The target is a YCII-related domain-containing protein from a Chloroflexota bacterium.

Target sequence: MAKYMFLQYVDESKAPRPGTPELQQQIDAFARYLEEVQAAGVFLNGDPCQPSASGFSVTAHDGQAKTTNGPMHPQSPWLNGYFVLDCKDREEAGRWAAKNPAAKGGTVEVHPILSLM

Starting nanobody, numbered sequentially along the chain: EVQLVESGGGLVQPGRSLTLSCAASGFISDDWIMTWYRQAPGKQRELVAFIENGKPAYADSVKGRFTISRDNAKNSIYLQMNSLRPEDTALYYCAASESGGYLSFRVKRYWGQGTQVTVSS

Predicted structure:
């Protein structure tokens, strides 16, 4: 068993708009995904992010901080949320990534988390 | 604590109309998302319609035939279903949640028990 970080990258230009049934359907898809990973006993954490424009980056050099607003990546896709799952192996992690709703119109980037045991 | 109770389901002939009601107990403010879902046997639950801040929205399959409305005085949400078809046969239930955008999948949802609608000759 190892912990895996699942980073959800989506094309915001294709994201459903607020007040539309398409947005509610996307929310429903993530709710079902959450239910599935909880029922399988693999869920550790996960939350959606606000739109990428709300993000910012900080670089510090010689005690001086420089803040850059917006996503660090200059082009879509951008990070919109994450999950951390406790999977048997890379193969199980890959199966959960394929089921993640963000994989359909975007990409789920999966990173095994270092074990400090 | 919010409880939701649906009513108004039944057996109707194709082409006829039916009105579903969802009565809420407990406080529900106008900015909550109130949603009708349906689930046919062997199928996934699907969104039918929702209303938020007095603004309705509909799934394409029901647009022009169904109307969602809210009566704050009766703490109730309605679904007027016109021109019913056999494919509208399903268990219909309502749900309520605080608005949260992307955060809505982690916001607590309140669910009714459902009311059956059967459309057949």

All structures and effects on binding described here are computed predictions, not measurements.

The first design makes two changes, F50L in CDR2 and G101S in CDR3. The binder's F50 rests against target G19, T20, P21 and Q24, while G101 grazes target I27. Under these changes, predicted affinity moves upward, and both are carried forward. L50 keeps only the Q24 contact and S101 has no lasting partner, so the contacts do not explain the gain.

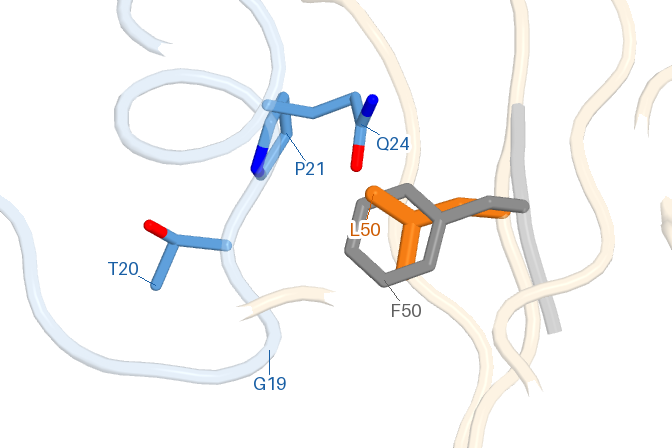
F50L beside target G19, T20, P21 and Q24, with the old side chain gray, the new one orange and target residues blue. The close-ups each come from a single predicted structure, whose polar contacts are dashed; only those that persist from model to model count as bonds in the text.

L50A shortens the leucine that lies against target Q24. With it in place, the binder is predicted to fall far behind the best design so far, and L50 stays. No reliable binding arrangement emerges, which suggests that a methyl group is too small to fill this part of the interface.

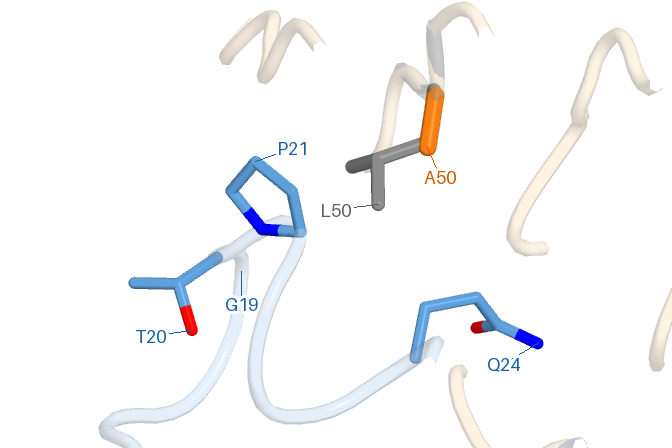
L50A, overlaid on the earlier design's pose, near target G19, T20, P21 and Q24.

R109L replaces the CDR3 arginine that forms a salt bridge with target D28. This change is expected to make the binder far inferior, and it is dropped. The complex cannot be modelled with confidence, probably because leucine offers the aspartate neither a positive charge nor a hydrogen bond.

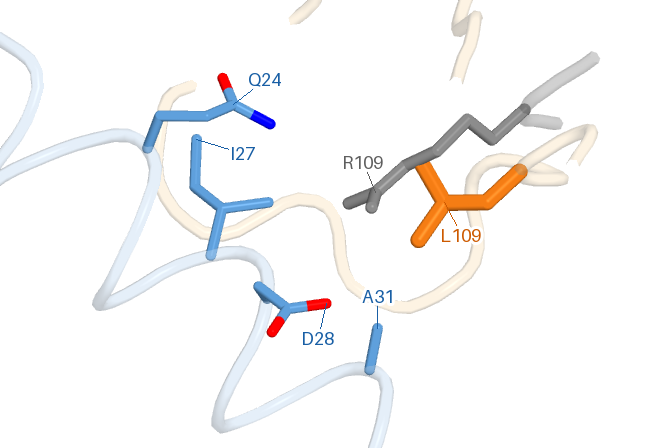
R109L with target Q24, I27, D28 and A31.

F105W enlarges the CDR3 ring that sits among target F30, A31, L34, D47, P48 and F83. With it introduced, computed affinity rises, and this becomes the best design so far. W105 keeps those partners and adds target G46, while binder L47 gains target Q25 and binder R106 gains target P48. The broader indole likely fills this largely hydrophobic pocket between helix and strands more completely.

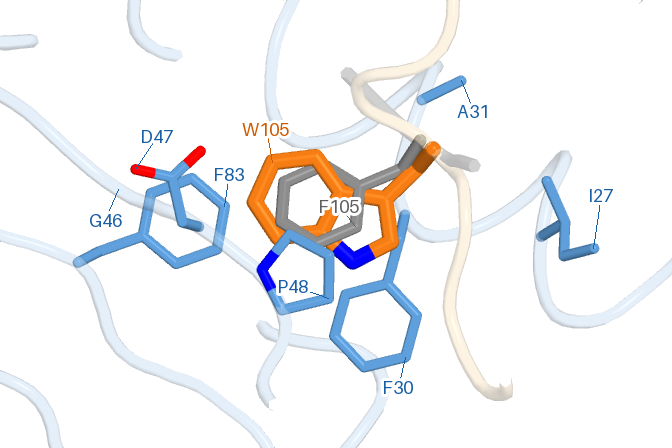
F105W among target I27, F30, A31, G46, D47, P48 and F83.

The next design combines S101Y, Y102F, W105M and R106H. S101 has no stable contact, Y102 brushes target L23, I27 and P51, and W105 fills the pocket. R106 forms a salt bridge with target D47, hydrogen-bonds to the G46 backbone and leans on P48. Modelled with the target, the variant is seemingly a much weaker binder and is set aside. Its placement is uncertain. The changes at 105 and 106 disturb the most interactions and are the likeliest causes.

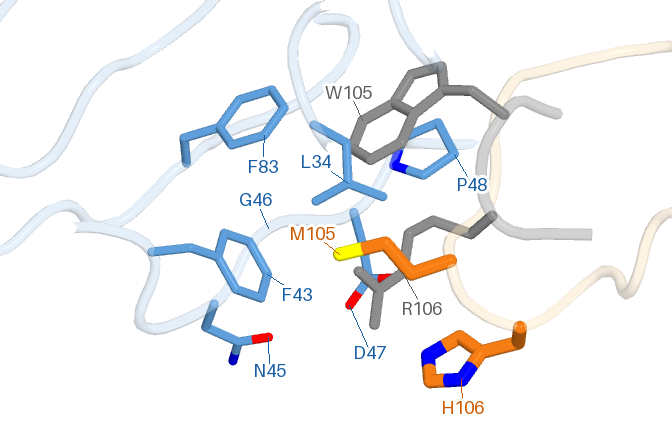
W105M and R106H, overlaid on the earlier design's pose, near target L34, G46, D47, P48 and F83.

E98R, Y102S, L103G and W105F also come together. E98 has no regular partner, Y102 makes only light contacts, L103 skims target Q26, P48 and N80, and W105 occupies the pocket. Under these changes, predicted affinity moves downward, and none is kept. R98 and S102 make no lasting contact, G103 touches the target only lightly, and F105 loses target G46 and D47. Binder Q44, L47 and R106 also lose packing. Given the earlier F105W result, the smaller ring probably contributes.

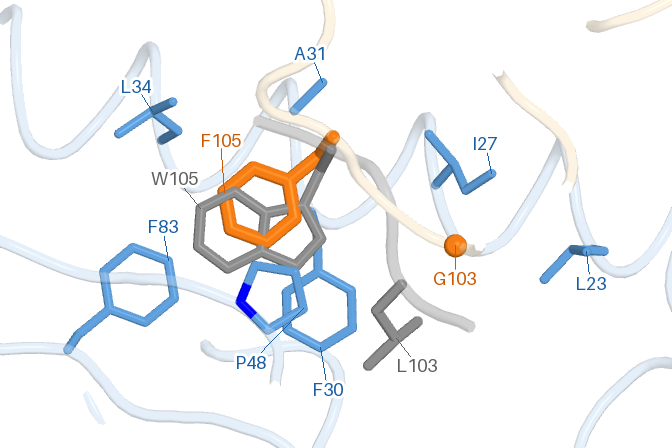
W105F and L103G with target L23, I27, F30, A31, L34, P48 and F83.

R109K puts another basic residue at the salt bridge with target D28. With it in place, the binder roughly matches the best design so far in predicted binding, and R109 stays. K109 only grazes target Q24 and D28, and binder L47 loses target Q25. Set beside R109L, this suggests that positive charge matters more here than exact geometry.

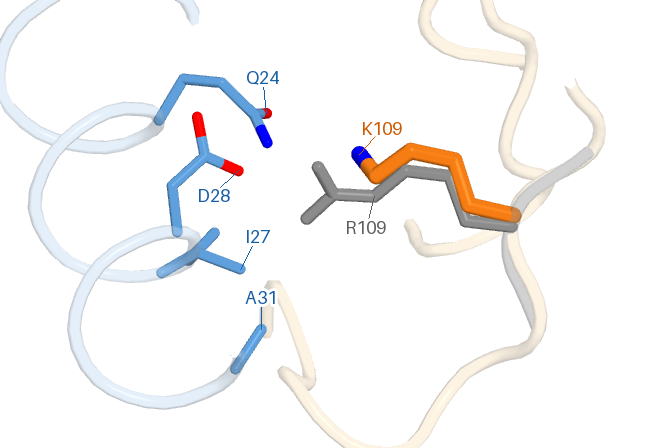
R109K with target Q24, I27, D28 and A31.

L50K, W105L, R106L and R109P alter the residues that meet target Q24, the pocket, D47 and D28, respectively. Together they are predicted to make the binder far inferior, and they are discarded. No dependable complex results. Losing both salt bridges and the large ring is a plausible cause, and proline may also distort the loop.

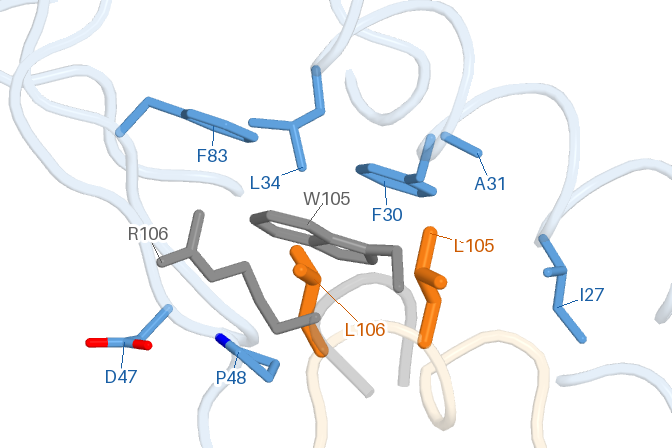
W105L and R106L near target F30, L34, D47, P48 and F83.

Another design carries A57N, L103G, S104W and W105G. A57 lightly touches the target's G19 to P21 loop, L103 and S104 make glancing contacts, and W105 sits in the pocket. With these changes introduced, computed affinity falls sharply, and the best design so far stands. The binder has no clear position on the target. A tryptophan at 104 apparently cannot stand in for the one at 105, at least in this combination.

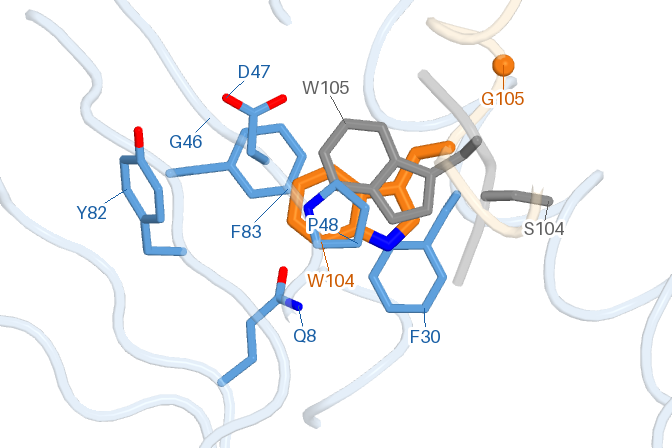
W105G and S104W near target F30, G46, D47, P48, Y82 and F83.

W105M alone replaces the indole that contacts target F30, A31, L34, G46, D47, P48 and F83. The modelled variant is seemingly a much weaker binder, so W105 stays. No trustworthy arrangement is found. Methionine is hydrophobic but slim and flexible, so the pocket appears to need the breadth of an aromatic ring.

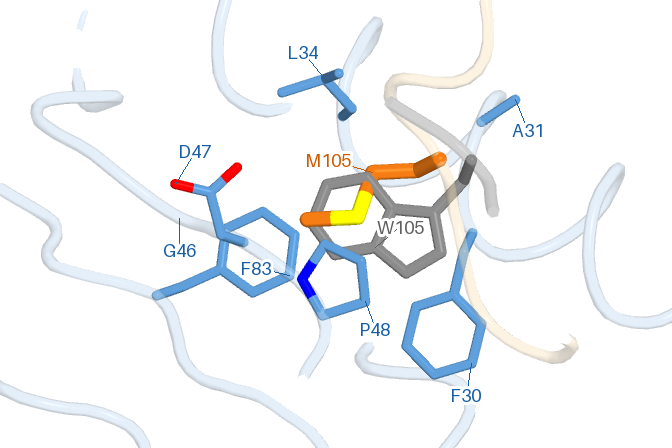
W105M among target F30, A31, L34, G46, D47, P48 and F83.

L50V, Y102S, W105L and R109V each shrink a side chain. L50 meets target Q24, Y102 brushes the surface, W105 fills the pocket and R109 pairs with target D28. Under these changes, predicted affinity moves far downward, and all are dropped. The binding geometry is unresolved. Single changes have shown 50, 105 and 109 to be sensitive, so any of them could contribute.

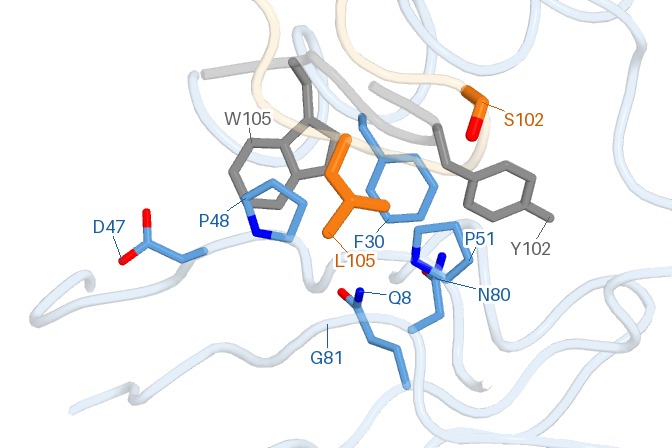
W105L and Y102S near target F30, D47, P48, P51 and N80.

I33Q, L50F, Y58F and L103M span all three CDRs. I33 grazes target Q24 and L50 rests against it, Y58 brushes target P21, and L103 skims target Q26, P48 and N80. With these in place, the binder is predicted to outperform the best design so far, and all four are carried forward. Q33 hydrogen-bonds to target Q24, F50 covers target G19, T20 and Q24, and M103 settles against target L23 and I27. F58 still only brushes P21, and binder D60 comes near the like-charged target E22. The added packing and hydrogen bond may outweigh that repulsion, though no single change can be credited.

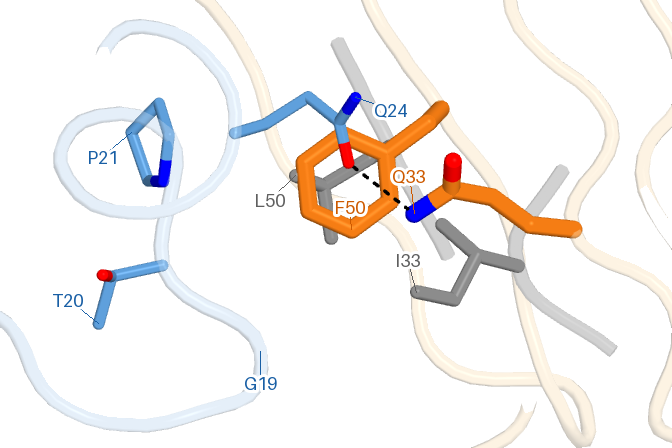
L50F and I33Q with target G19, T20, P21 and Q24.

Q33T and W105L replace the hydrogen-bond partner of target Q24 and the pocket tryptophan, which now also reaches target I27. The pair is expected to make the binder far inferior and is not kept. The model gives no firm placement. As with methionine, the lack of a ring at 105 is a likely cause, although Q33T may share in the loss.

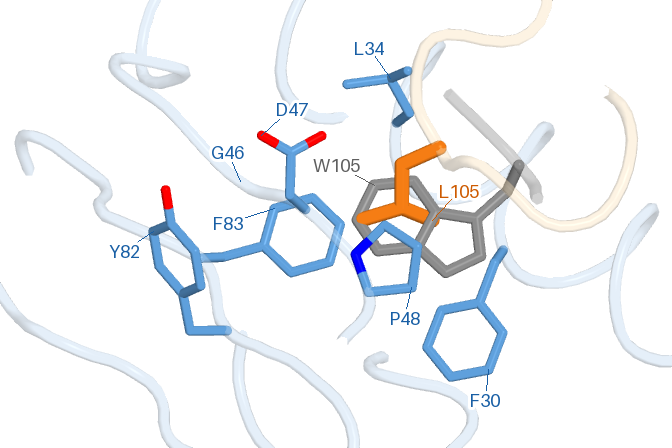
W105L among target F30, L34, G46, D47, P48, Y82 and F83.

M103W and W105R change the methionine lying on target L23 and I27 and the tryptophan in the pocket. With both introduced, computed affinity falls steeply, and neither is retained. W103 takes over much of the pocket, while R105 lies against target F43 and hydrogen-bonds to N45. Binder S104 gains a hydrogen bond to target D47, but R106 loses its hold on target G46 and P48. The loop seems to shift to keep a ring in the pocket, at the expense of the neighboring interactions.

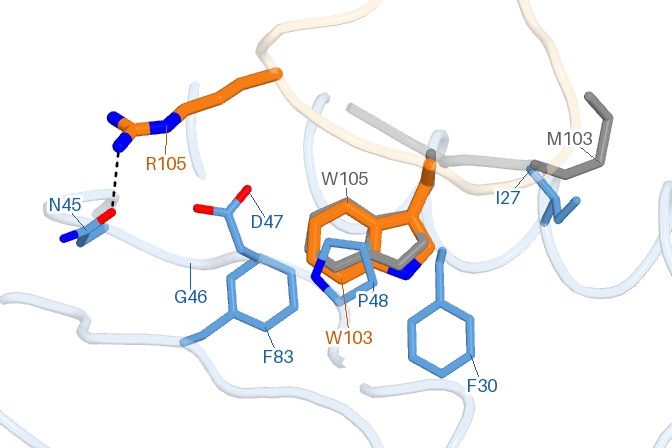
W105R and M103W, with the old binder overlaid on the new pose, near target F30, N45, G46, D47 and P48.

M103G, S104W, W105F and R106F rewrite a continuous stretch of CDR3. M103 contacts target L23 and I27, S104 grazes target I27 and P48, W105 holds the pocket and R106 pairs with target D47. In the model, this variant is seemingly a much weaker binder, and it is set aside. It has no convincing docked position. Earlier designs dock with F105 and G103, so suspicion falls on the lost arginine or the bulk at 104.

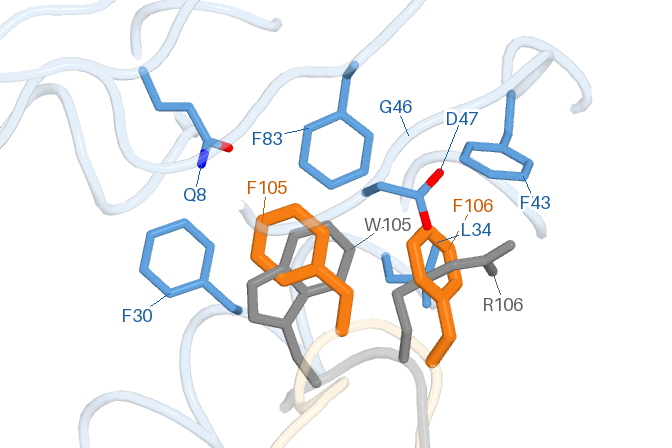
W105F and R106F near target F30, L34, F43, G46, D47 and F83.

Q33I and M103G replace the glutamine bonded to target Q24 and the methionine against target L23 and I27. With them in place, the binder is predicted to roughly match the best design so far, which stays unchanged. I33 rests on Q24, and G103 just reaches target P48. In the framework, R45 gains a salt bridge to target D28 but nears the like-charged R32, Y37 loses its hydrogen bond to D28, and Q44 and L47 lose some packing. Neither Q33 nor M103 looks essential, though the new salt bridge may be compensating.

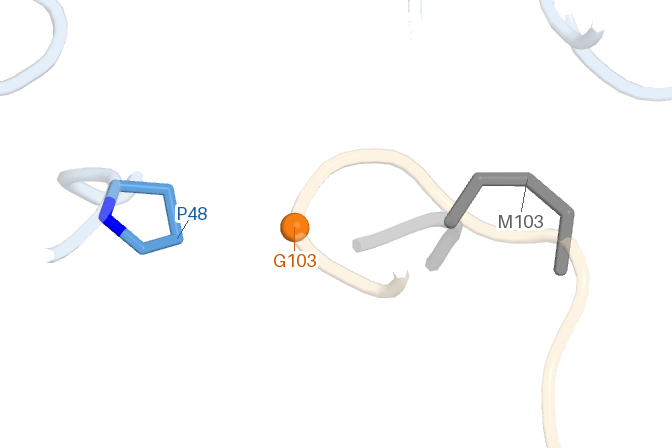
M103G beside target P48, with the old binder overlaid on the new pose.

F58Y restores a hydroxyl to the CDR2 ring that brushes target P21. In predicted binding, it leaves the binder on par with the best design so far, and F58 stays. Y58 makes the same light contact, so the hydroxyl probably matters little at this edge of the interface.

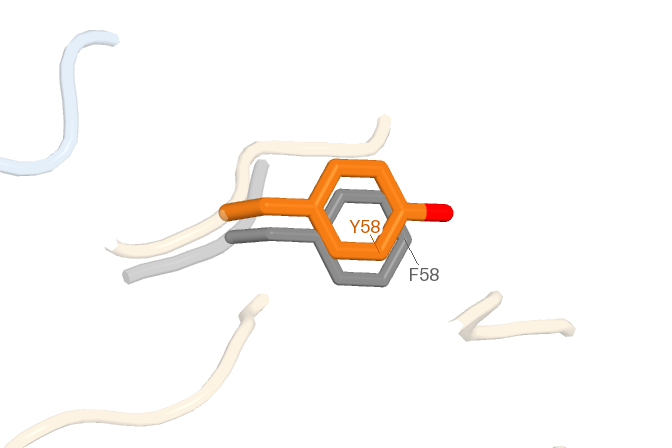
F58Y, with no target residue near enough to be drawn.

K55T, M103S, S104R and R106L are made together. K55 has no stable partner, M103 lies on target L23 and I27, S104 makes glancing contacts, and R106 engages target G46, D47 and P48. With these changes introduced, computed affinity falls a long way, and they are dropped. T55 and R104 find no lasting contact, S103 and L106 only skim the target, and W105 loses target G46. The arginine at 104 does not take over the salt bridge, whose loss is a likely cause.

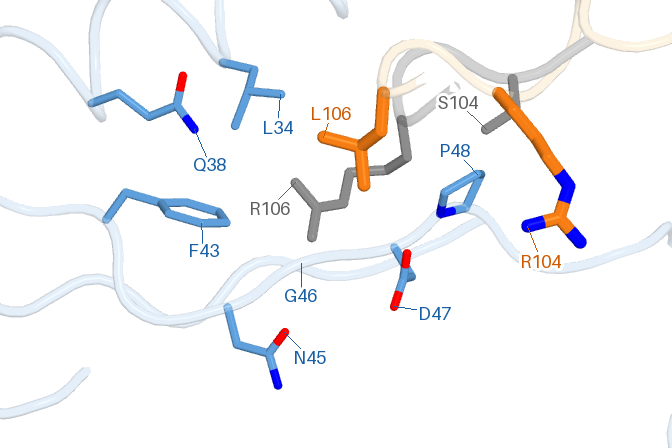
R106L and S104R near target L34, F43, G46, D47 and P48.

S104G and R106L replace the serine that grazes target I27 and P48 and the arginine bonded to target G46 and D47. Modelled in complex, the variant is seemingly a far weaker binder and is not kept. No secure placement emerges. A leucine side chain can form neither of the arginine's polar bonds, which probably explains much of the loss, although glycine may also loosen the loop.

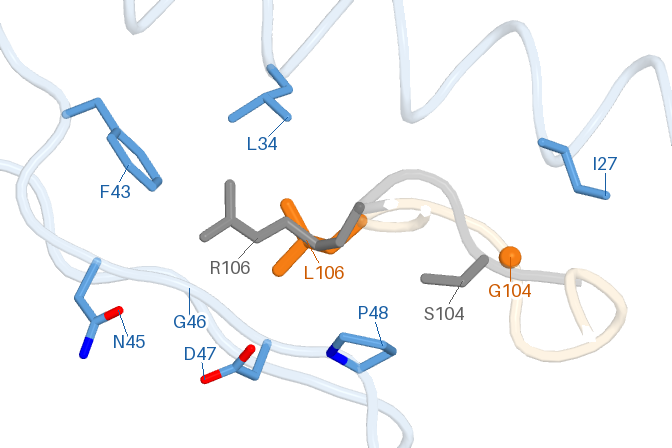
R106L and S104G near target I27, L34, G46, D47 and P48.

The best design overall is the one that introduces I33Q, L50F, Y58F and L103M. Its net changes from the start are I33Q, Y58F, G101S, L103M and F105W. It is predicted to bind far better than the start, with moderate confidence in the modelled interface.

Final sequence: EVQLVESGGGLVQPGRSLTLSCAASGFISDDWQMTWYRQAPGKQRELVAFIENGKPAFADSVKGRFTISRDNAKNSIYLQMNSLRPEDTALYYCAASESGSYMSWRVKRYWGQGTQVTVSS

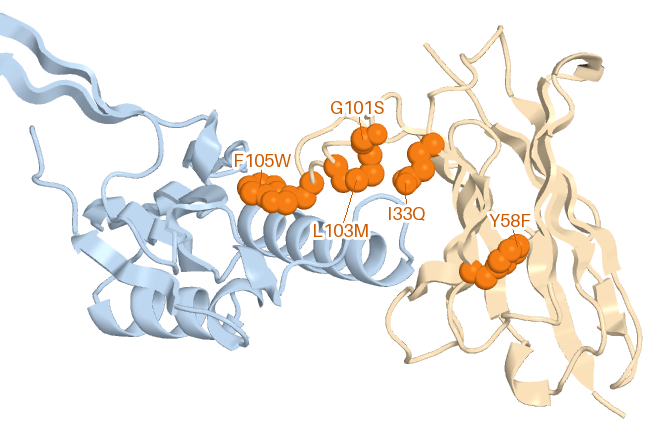
The final complex, with the target pale blue, the binder pale orange and side chains that differ from the start as orange spheres.

The predictions favor a binder anchored through CDR3. Position 105 needs a large aromatic side chain, preferably tryptophan, for the pocket around target F30, A31, L34, P48 and F83. Arginine at 106 suits target D47 and the G46 backbone, and every design that replaces it fares much worse, although none changes it alone. Position 109 needs a positive charge facing target D28, from either arginine or lysine.

Outside CDR3, the models favor a bulky hydrophobic residue at 50, leucine or phenylalanine, against target Q24. Framework Y37 meets target D28 and framework L47 lies on target P21, Q24 and Q25, though neither is varied. Binder positions 33, 58 and 103 appear more tolerant. The changes to avoid are a non-aromatic residue at 105, loss of the positive charge at 106 or 109, and a side chain as small as alanine at 50.